# Mutating a nanobody against a bacterial acylphosphatase

The target is a bacterial acylphosphatase, a small enzyme that hydrolyzes acyl phosphates. Its modelled binding site is a mostly helical surface bordered by a loop and a strand, and the binder is a 118-residue nanobody (VHH). Nothing here is measured in an assay: all structures and effects on binding are model predictions.

Target sequence: MSTISLQVYGKVQGVYYRASTRDQALALGLTGWVRNMPDGTVLLHASGTVAQLKALEAWCKKGPRGAEVSKLVKMELPEQEFENFIVVR

Starting nanobody: QLQLVESGGGLVQAGGSLRLSCTASGSTYIMGWFRQGPGKEREFVASIILSGGTIYYADSVKGRFTISRDNAKNTLYLQMNSLKSEDTAVYYCAAVQRGPGLILERHWGKGTRVTVSS

The two are predicted to dock like this:
């Protein structure tokens, strides 16, 4: 089990990015959270297997219809457990 | 409380096929299959997001397993072909249902055992 951070740049707020990300993460069996950041980016932390996290990262590079992802910054984090995958306000 | 009832497990020879079923007692938003082999952690197998129909598969089962759903019967299926001994596990149905507020709640079935003999 691994934990990563993804910070997503571009036209990514106000386009259902957070809710769509939560749905993908739940479908992949991941736990963690996603939120809008004051700088206009979307930040998420996700925990799961390397394979599940890779699938989420690939989806995040595209995002939902209406999003325009310009950059995605990935960081590996110390392993952390979460109980669900939620949208943080 | 949402209930998930799996069926279709059993003993099968390598190369064979099985079809798992999971019937949900209420509406669901995402459904999927996970499995736990002997001495292993539970792992993702396949899932479907019911709105829009997005489907994911674990790399280890791509091309061999097919997830599908019968909306009229509120039933999720996993068609497992070309079974291998490493597919031996208890298979769990999972579903995500809308909970209070904006929180989505994950629910698990009790599991159905699949044993693949060589």
């Amino acid at each position: 089990m691994s934990t990563i951070s993804l910070q997503v740049y571009g036209k990514v707020q106000g386009v259902y990015y957070r809710a769509s990300t939560r749905d993908q993460a739940l479908a992949l069996g991941l736990t963690g959270w996603v939120r809008n950041m004051p700088d206009g980016t979307v930040l998420l932390h996700a925990s799961g297997t390397v394979a599940q996290l890779k699938a989420l990262e690939a989806w995040c590079k595209k995002g939902p219809r209406g999003a325009e992802v310009s950059k995605l910054v990935k960081m590996e984090l110390p392993e952390q457990e979460f109980e669900n995958f939620i949208v943080v306000r | 409380q949402l209930q998930l009832v799996e069926s279709g497990g059993g003993l099968v020879q390598a190369g064979g096929s099985l079809r798992l079923s999971c019937t949900a007692s209420g509406s669901t938003y995402i459904m999927g299959w996970f499995r736990q082999g002997p001495g292993k952690e539970r792992e993702f197998v396949a899932s479907i997001i019911l709105s829009g129909g997005t489907i994911y598969y674990a790399d280890s089962v791509k091309g061999r397993f097919t997830i599908s759903r019968d909306n009229a019967k509120n039933t999720l299926y996993l068609q497992m072909n070309s079974l291998k001994s490493e597919d031996t596990a208890v298979y769990y149905c999972a579903a995500v249902q809308r909970g209070p507020g904006l929180i989505l709640e994950r629910h698990w079935g009790k599991g159905t055992r699949v044993t693949v003999s060589s």

Residues are numbered sequentially along each chain, not by an antibody scheme. The site centers on the target's helical residues R22, D23, Q24, L26, A27 and L28, followed by G29 in a loop. Around them lie the target's Q52 and W59, also helical, and the strand residues N84 and I86. Every mutation is in the nanobody, and each design is built on and compared with the baseline, the best design so far.

## 1. S47F

The binder's S47 rests against target A27 and hydrogen-bonds to its backbone. With phenylalanine here, the design underperforms the starting sequence in silico by a wide margin.

F47 touches target A27 and L28 but cannot make the hydrogen bond. Although some contacts appear elsewhere, binder I49 and Y56 lose target A27, and binder F44 loses target Q52. The ring probably needs more room than this spot offers.

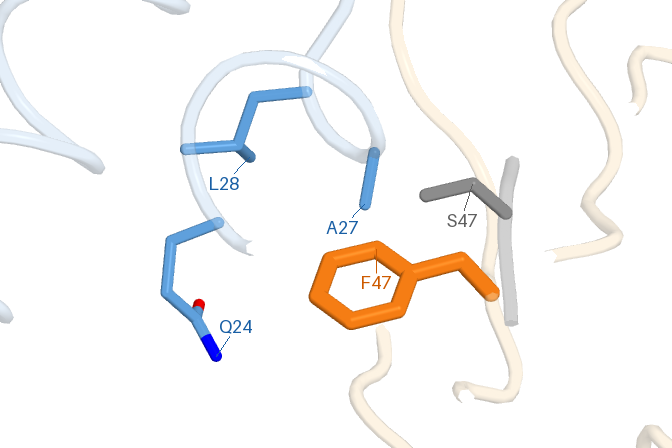
S47F beside target Q24, A27 and L28, with the old side chain in gray, the new one in orange and target residues in blue. Dashes in these pictures mark polar contacts in a single prediction; the text counts only contacts that most of the models share.

## 2. I30M+L104Q

Binder I30 lies against target D23 and A27. Binder L104 contacts target R22 and L26, while its backbone hydrogen-bonds to target N84. The pair of mutations is predicted to destabilize the complex severely.

No reliable binding geometry emerges. Losing a branched shape at 30 or a nonpolar side chain at 104 could matter, but this design cannot separate them.

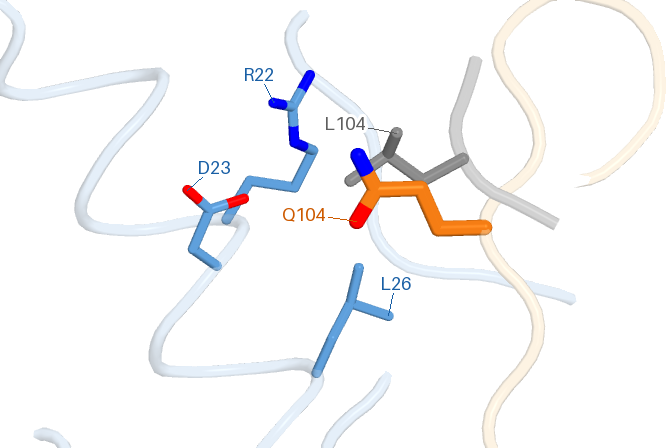
L104Q with target R22, D23 and L26.

## 3. S47V+L104R

These mutations replace the serine bonded to the backbone of target A27 and the leucine lying on target R22 and L26. In silico, the design greatly underperforms the baseline.

V47 still touches target A27, without the hydrogen bond. R104 keeps leucine's contacts but brings a positive charge close to target R22. Binder I49 also loses target D23, and binder Y56 loses target A27. Both the missing bond and charge repulsion are plausible costs.

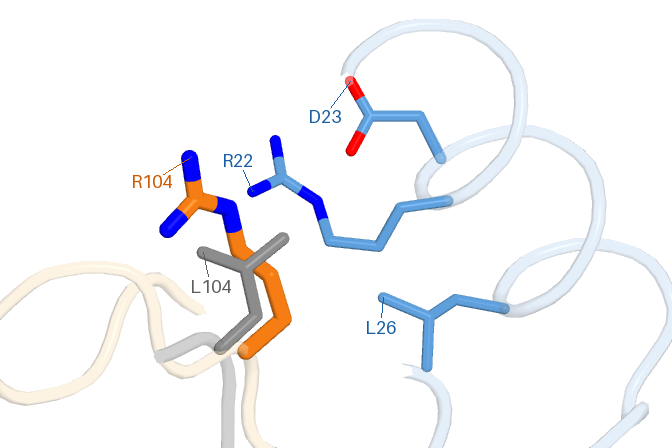
L104R with target R22, D23 and L26.

## 4. Y29K

The binder's Y29 leans on target D23 and forms a hydrogen bond with it. Lysine in its place is predicted to stabilize the complex, and Y29K enters the baseline.

The contacts do not explain the gain: K29 gives up the tyrosine's interactions and sits near the like-charged target R22. Attraction to the neighboring acidic D23 is possible, though no salt bridge appears in this model.

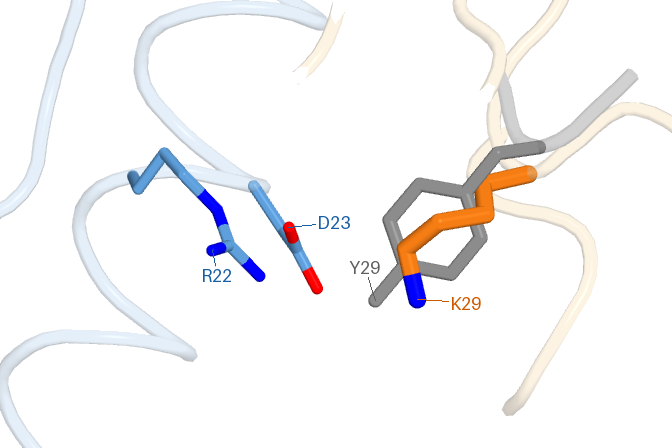
Y29K with target R22 and D23.

## 5. T54Q+L104K

Binder T54 only grazes target Q24, whereas L104 sits against target R22 and L26. The design underperforms the new baseline in silico.

Q54 makes marginal contact with target Q24 and W59. K104 retains leucine's contacts and adds a salt bridge to target D23, but its charge also lies near target R22. Binder I49 and Y56 lose target D23 and A27, respectively. The salt bridge apparently does not make up for the other changes.

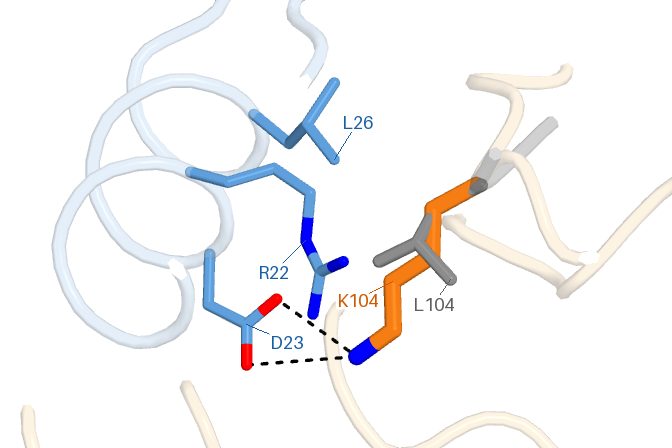
L104K with target R22, D23 and L26.

## 6. K29S+T54G

In the baseline, K29 is near target R22, and T54 brushes target Q24. Shortening both is predicted to destabilize the complex greatly.

The model cannot place this nanobody with confidence. Serine removes a positive charge and glycine may loosen its loop, but neither can be singled out as the cause.

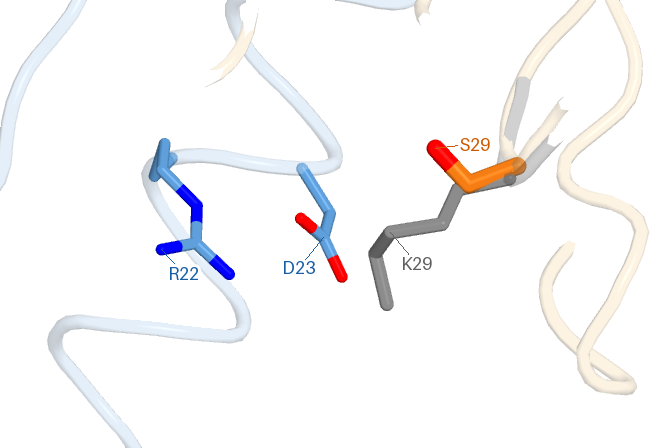
K29S with target R22 and D23.

## 7. Q97R

Binder Q97, near the start of the CDR3 loop, has no consistent contact with the target. The arginine variant outperforms the baseline in silico, so the baseline becomes Y29K+Q97R.

R97 has no consistent target contact either, leaving the gain unexplained by the interface. An effect on loop conformation or longer-range electrostatics is conceivable.

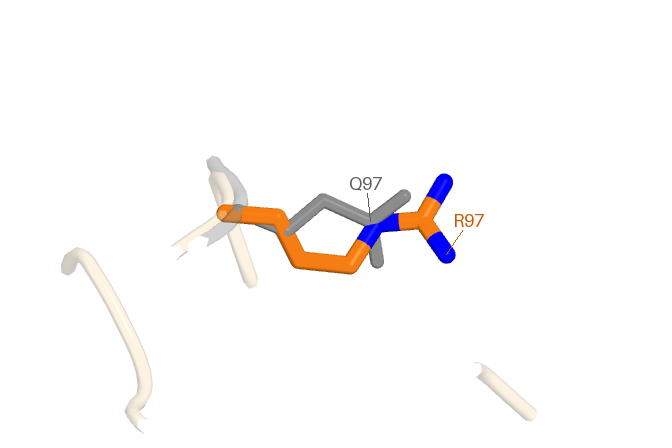
Q97R, with no target residue close enough to be drawn.

## 8. L104Q

The binder leucine that covers target R22 and L26 now changes to glutamine on its own. This mutation is predicted to destabilize the complex.

Q104 touches the same residues and keeps the backbone hydrogen bond to target N84. The difference is therefore likely chemical: a polar amide is a poorer partner for target L26 and the aliphatic stem of R22.

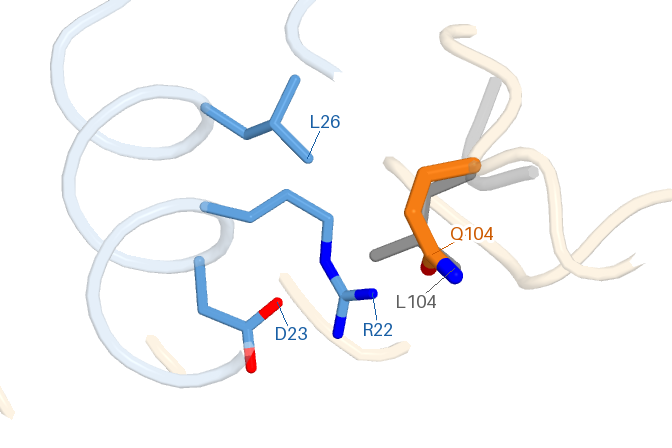
L104Q with target R22, D23 and L26.

## 9. S47T

Binder S47 hydrogen-bonds to the backbone of target A27, and threonine keeps its hydroxyl while adding a methyl group. The design underperforms heavily in silico.

T47 preserves both the bond and the contact with target A27, so the contacts offer no explanation. The extra methyl may strain a tight fit, which would make size important along with hydrogen bonding.

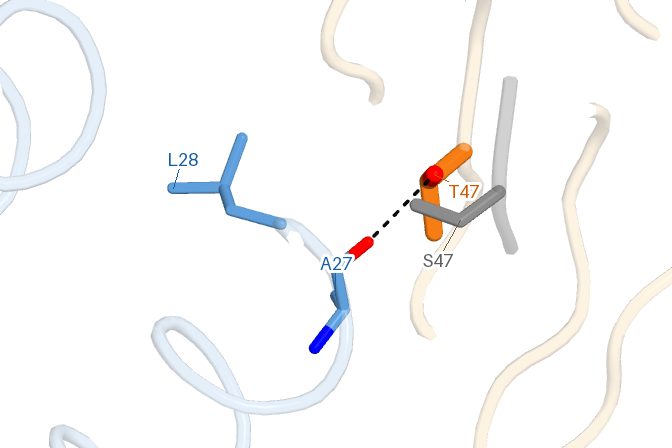
S47T with target A27 and L28.

## 10. L102G+E105R

Neither L102 nor E105, both in the binder's CDR3, touches the target consistently. Together the mutations are predicted to stabilize the complex, and both join Y29K+Q97R in the baseline.

G102 has no lasting target contact, R105 just reaches target N84, and binder R98 now lies near the like-charged target R22. None of this clearly accounts for the gain. Glycine might let the loop settle differently, but the charge reversal arrives with it.

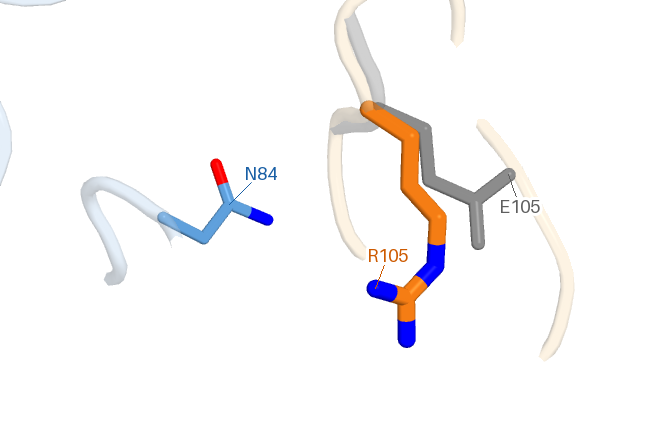
E105R with target N84.

## 11. R105Q

The binder's new R105 has only a glancing contact with target N84. With glutamine there, the design performs about as well as the baseline in silico, and R105 stays.

Q105 skims target N84 in the same way. A positive charge at this position appears dispensable.

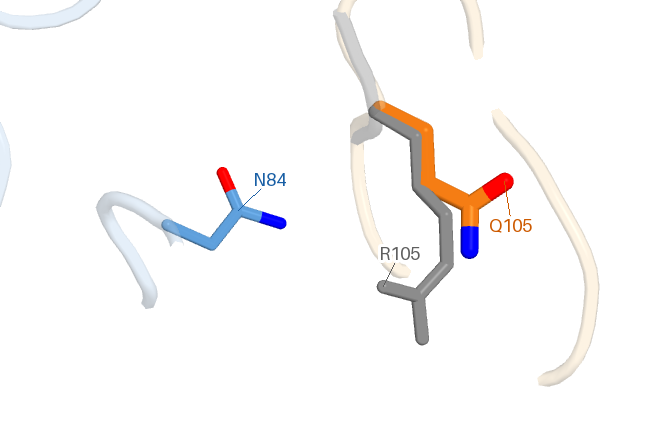
R105Q with target N84.

## 12. I30V

Binder I30 spans target D23 and A27, one helical turn apart. Trimming it to valine is predicted to destabilize the complex sharply.

V30 still meets target A27 but no longer reaches D23. Valine is also branched and nonpolar, so isoleucine's extra carbon probably matters for filling the space along the helix.

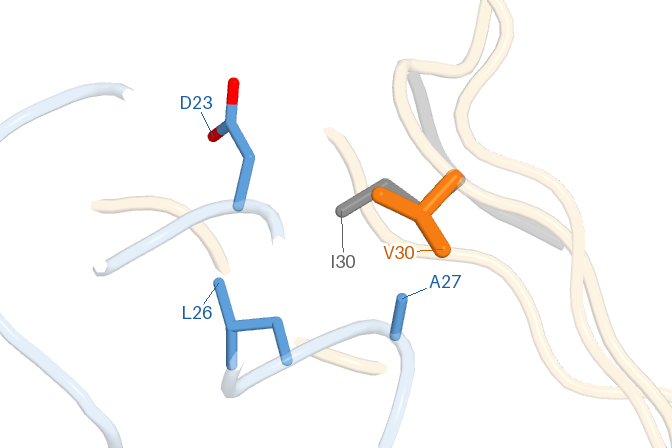
I30V with target D23, L26 and A27.

## 13. P100A+R105E

Binder P100 makes no persistent target contact, and R105 grazes target N84. Predicted stability is essentially unchanged by the two mutations, and the baseline is kept.

Neither A100 nor E105 engages the target steadily. Along with design 11, this tolerance of the original glutamate suggests that L102G contributes more than E105R in design 10, although L102G is not tested alone.

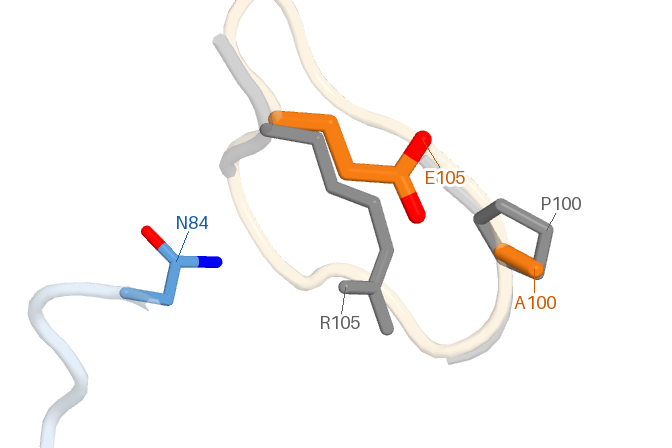
P100A+R105E with target N84.

## 14. S47Y

The small S47, bonded to the backbone of target A27, gives way to a residue that carries its hydroxyl on a ring. In silico, this design underperforms by a large margin.

Y47 contacts target A27 and L28 and hydrogen-bonds to target Q24 instead. Binder F34 and R106 gain contacts, but F44 loses target Q52, and I49 loses target D23 and Q24. As with phenylalanine, the bulk seems to disturb the neighbors' fit.

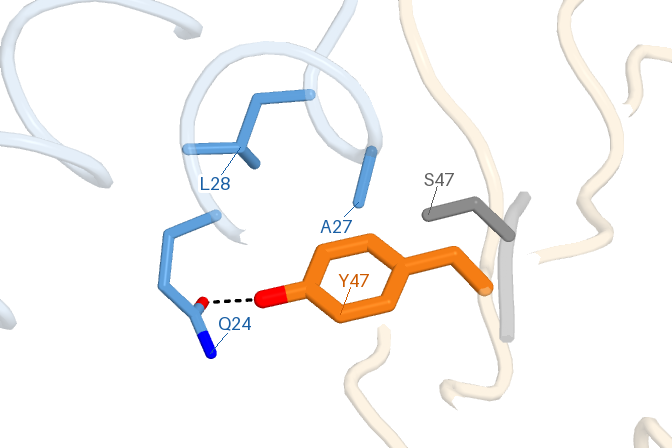
S47Y with target Q24, A27 and L28.

## 15. S47D+L104M

Binder S47 sits on target A27, and L104 on target R22 and L26. Substituting aspartate and methionine is predicted to destabilize the complex strongly.

There is no trustworthy bound arrangement from which to read contacts. A charged aspartate cannot donate serine's hydrogen bond and would be costly to bury, making it a likely cause. The effect of M104 alone remains unknown.

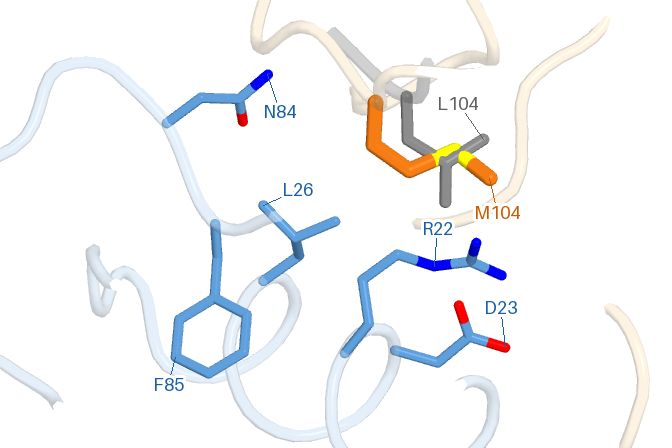
L104M laid onto the earlier design's pose, with target R22, D23, L26, N84 and F85.

## 16. T54R+L104F

Binder T54 lightly touches target Q24, while L104 contacts target R22 and L26. The design roughly matches the baseline in silico, and neither mutation is carried forward.

R54 grazes target Q24 and W59. F104 keeps target R22 and the backbone bond to N84 but loses L26. Binder K29 and I103 gain contact with target D23 and I86, respectively, while Y56 no longer rests on target Q24 and R98 moves away from target R22. Gains and losses may cancel, and a nonpolar ring at 104 seems tolerable in this pairing.

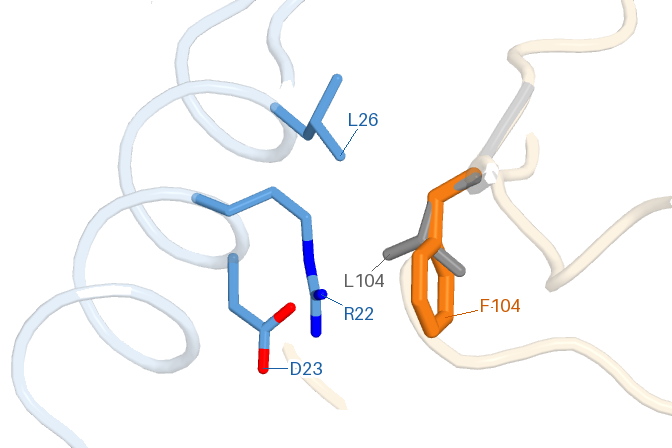
L104F with target R22, D23 and L26.

## 17. Y56D+R106S

Binder Y56 lies across target Q24, A27 and L28 and hydrogen-bonds to Q24. Binder R106 hydrogen-bonds to the backbone of target L26. The double mutant drastically underperforms in silico.

The model finds no dependable placement for it. Aspartate lacks tyrosine's broad surface and serine lacks arginine's reach, so both anchors are probably lost, though their separate costs are unknown.

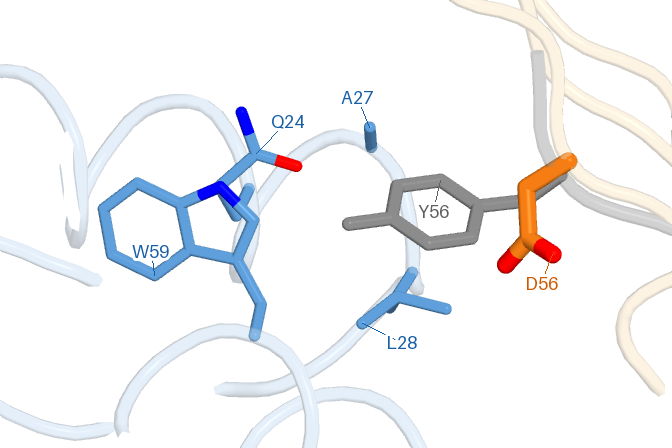
Y56D laid onto the earlier design's pose, with target Q24, A27, L28 and W59.

## The final design and what the predictions favor

The best design is design 10, carrying Y29K+Q97R+L102G+E105R. It far outperforms the starting nanobody in silico, and its interface is predicted with confidence. In the final model, binder K29 forms a salt bridge with target D23 while remaining near R22.

Final nanobody: QLQLVESGGGLVQAGGSLRLSCTASGSTKIMGWFRQGPGKEREFVASIILSGGTIYYADSVKGRFTISRDNAKNTLYLQMNSLKSEDTAVYYCAAVRRGPGGILRRHWGKGTRVTVSS

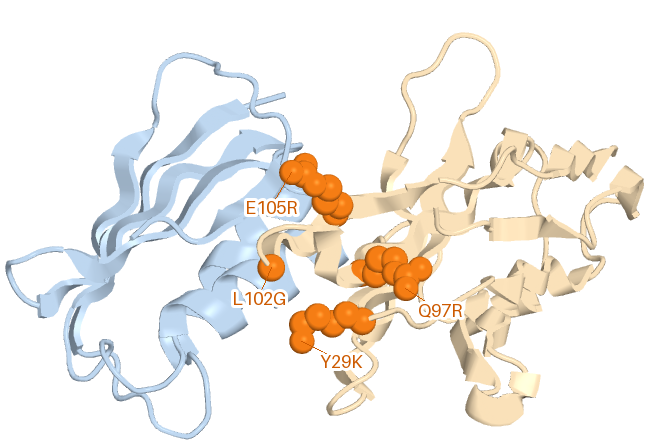
The whole final complex, with the target in pale blue, the binder in pale orange and side chains that differ from the start as orange spheres.

The predictions favor a close, largely nonpolar fit around target L26, A27 and L28, secured by hydrogen bonds to the target's backbone. At binder position 47 they favor serine, small and able to bond to target A27. At 30 they favor isoleucine, long enough to span target D23 and A27. At 104 they favor a hydrophobic side chain such as leucine against target R22 and L26.

The binder's aromatic Y56 and long hydrogen-bond donor R106 appear important, although they are only tested together. Binder F34, F44, I49 and V96 complete the modelled surface and are never varied. The predicted gains arise around this core, from lysine at 29 near target D23 and from CDR3 mutations with little direct contact. Position 105 appears indifferent to charge.

The predictions disfavor enlarging position 47, even to threonine, shortening position 30, and making position 104 polar. Positive charge at 104, beside target R22, also looks unfavorable, though it is seen only in double mutants. An added hydrogen bond or salt bridge is not expected to help when it comes at the cost of the fit along the target helix.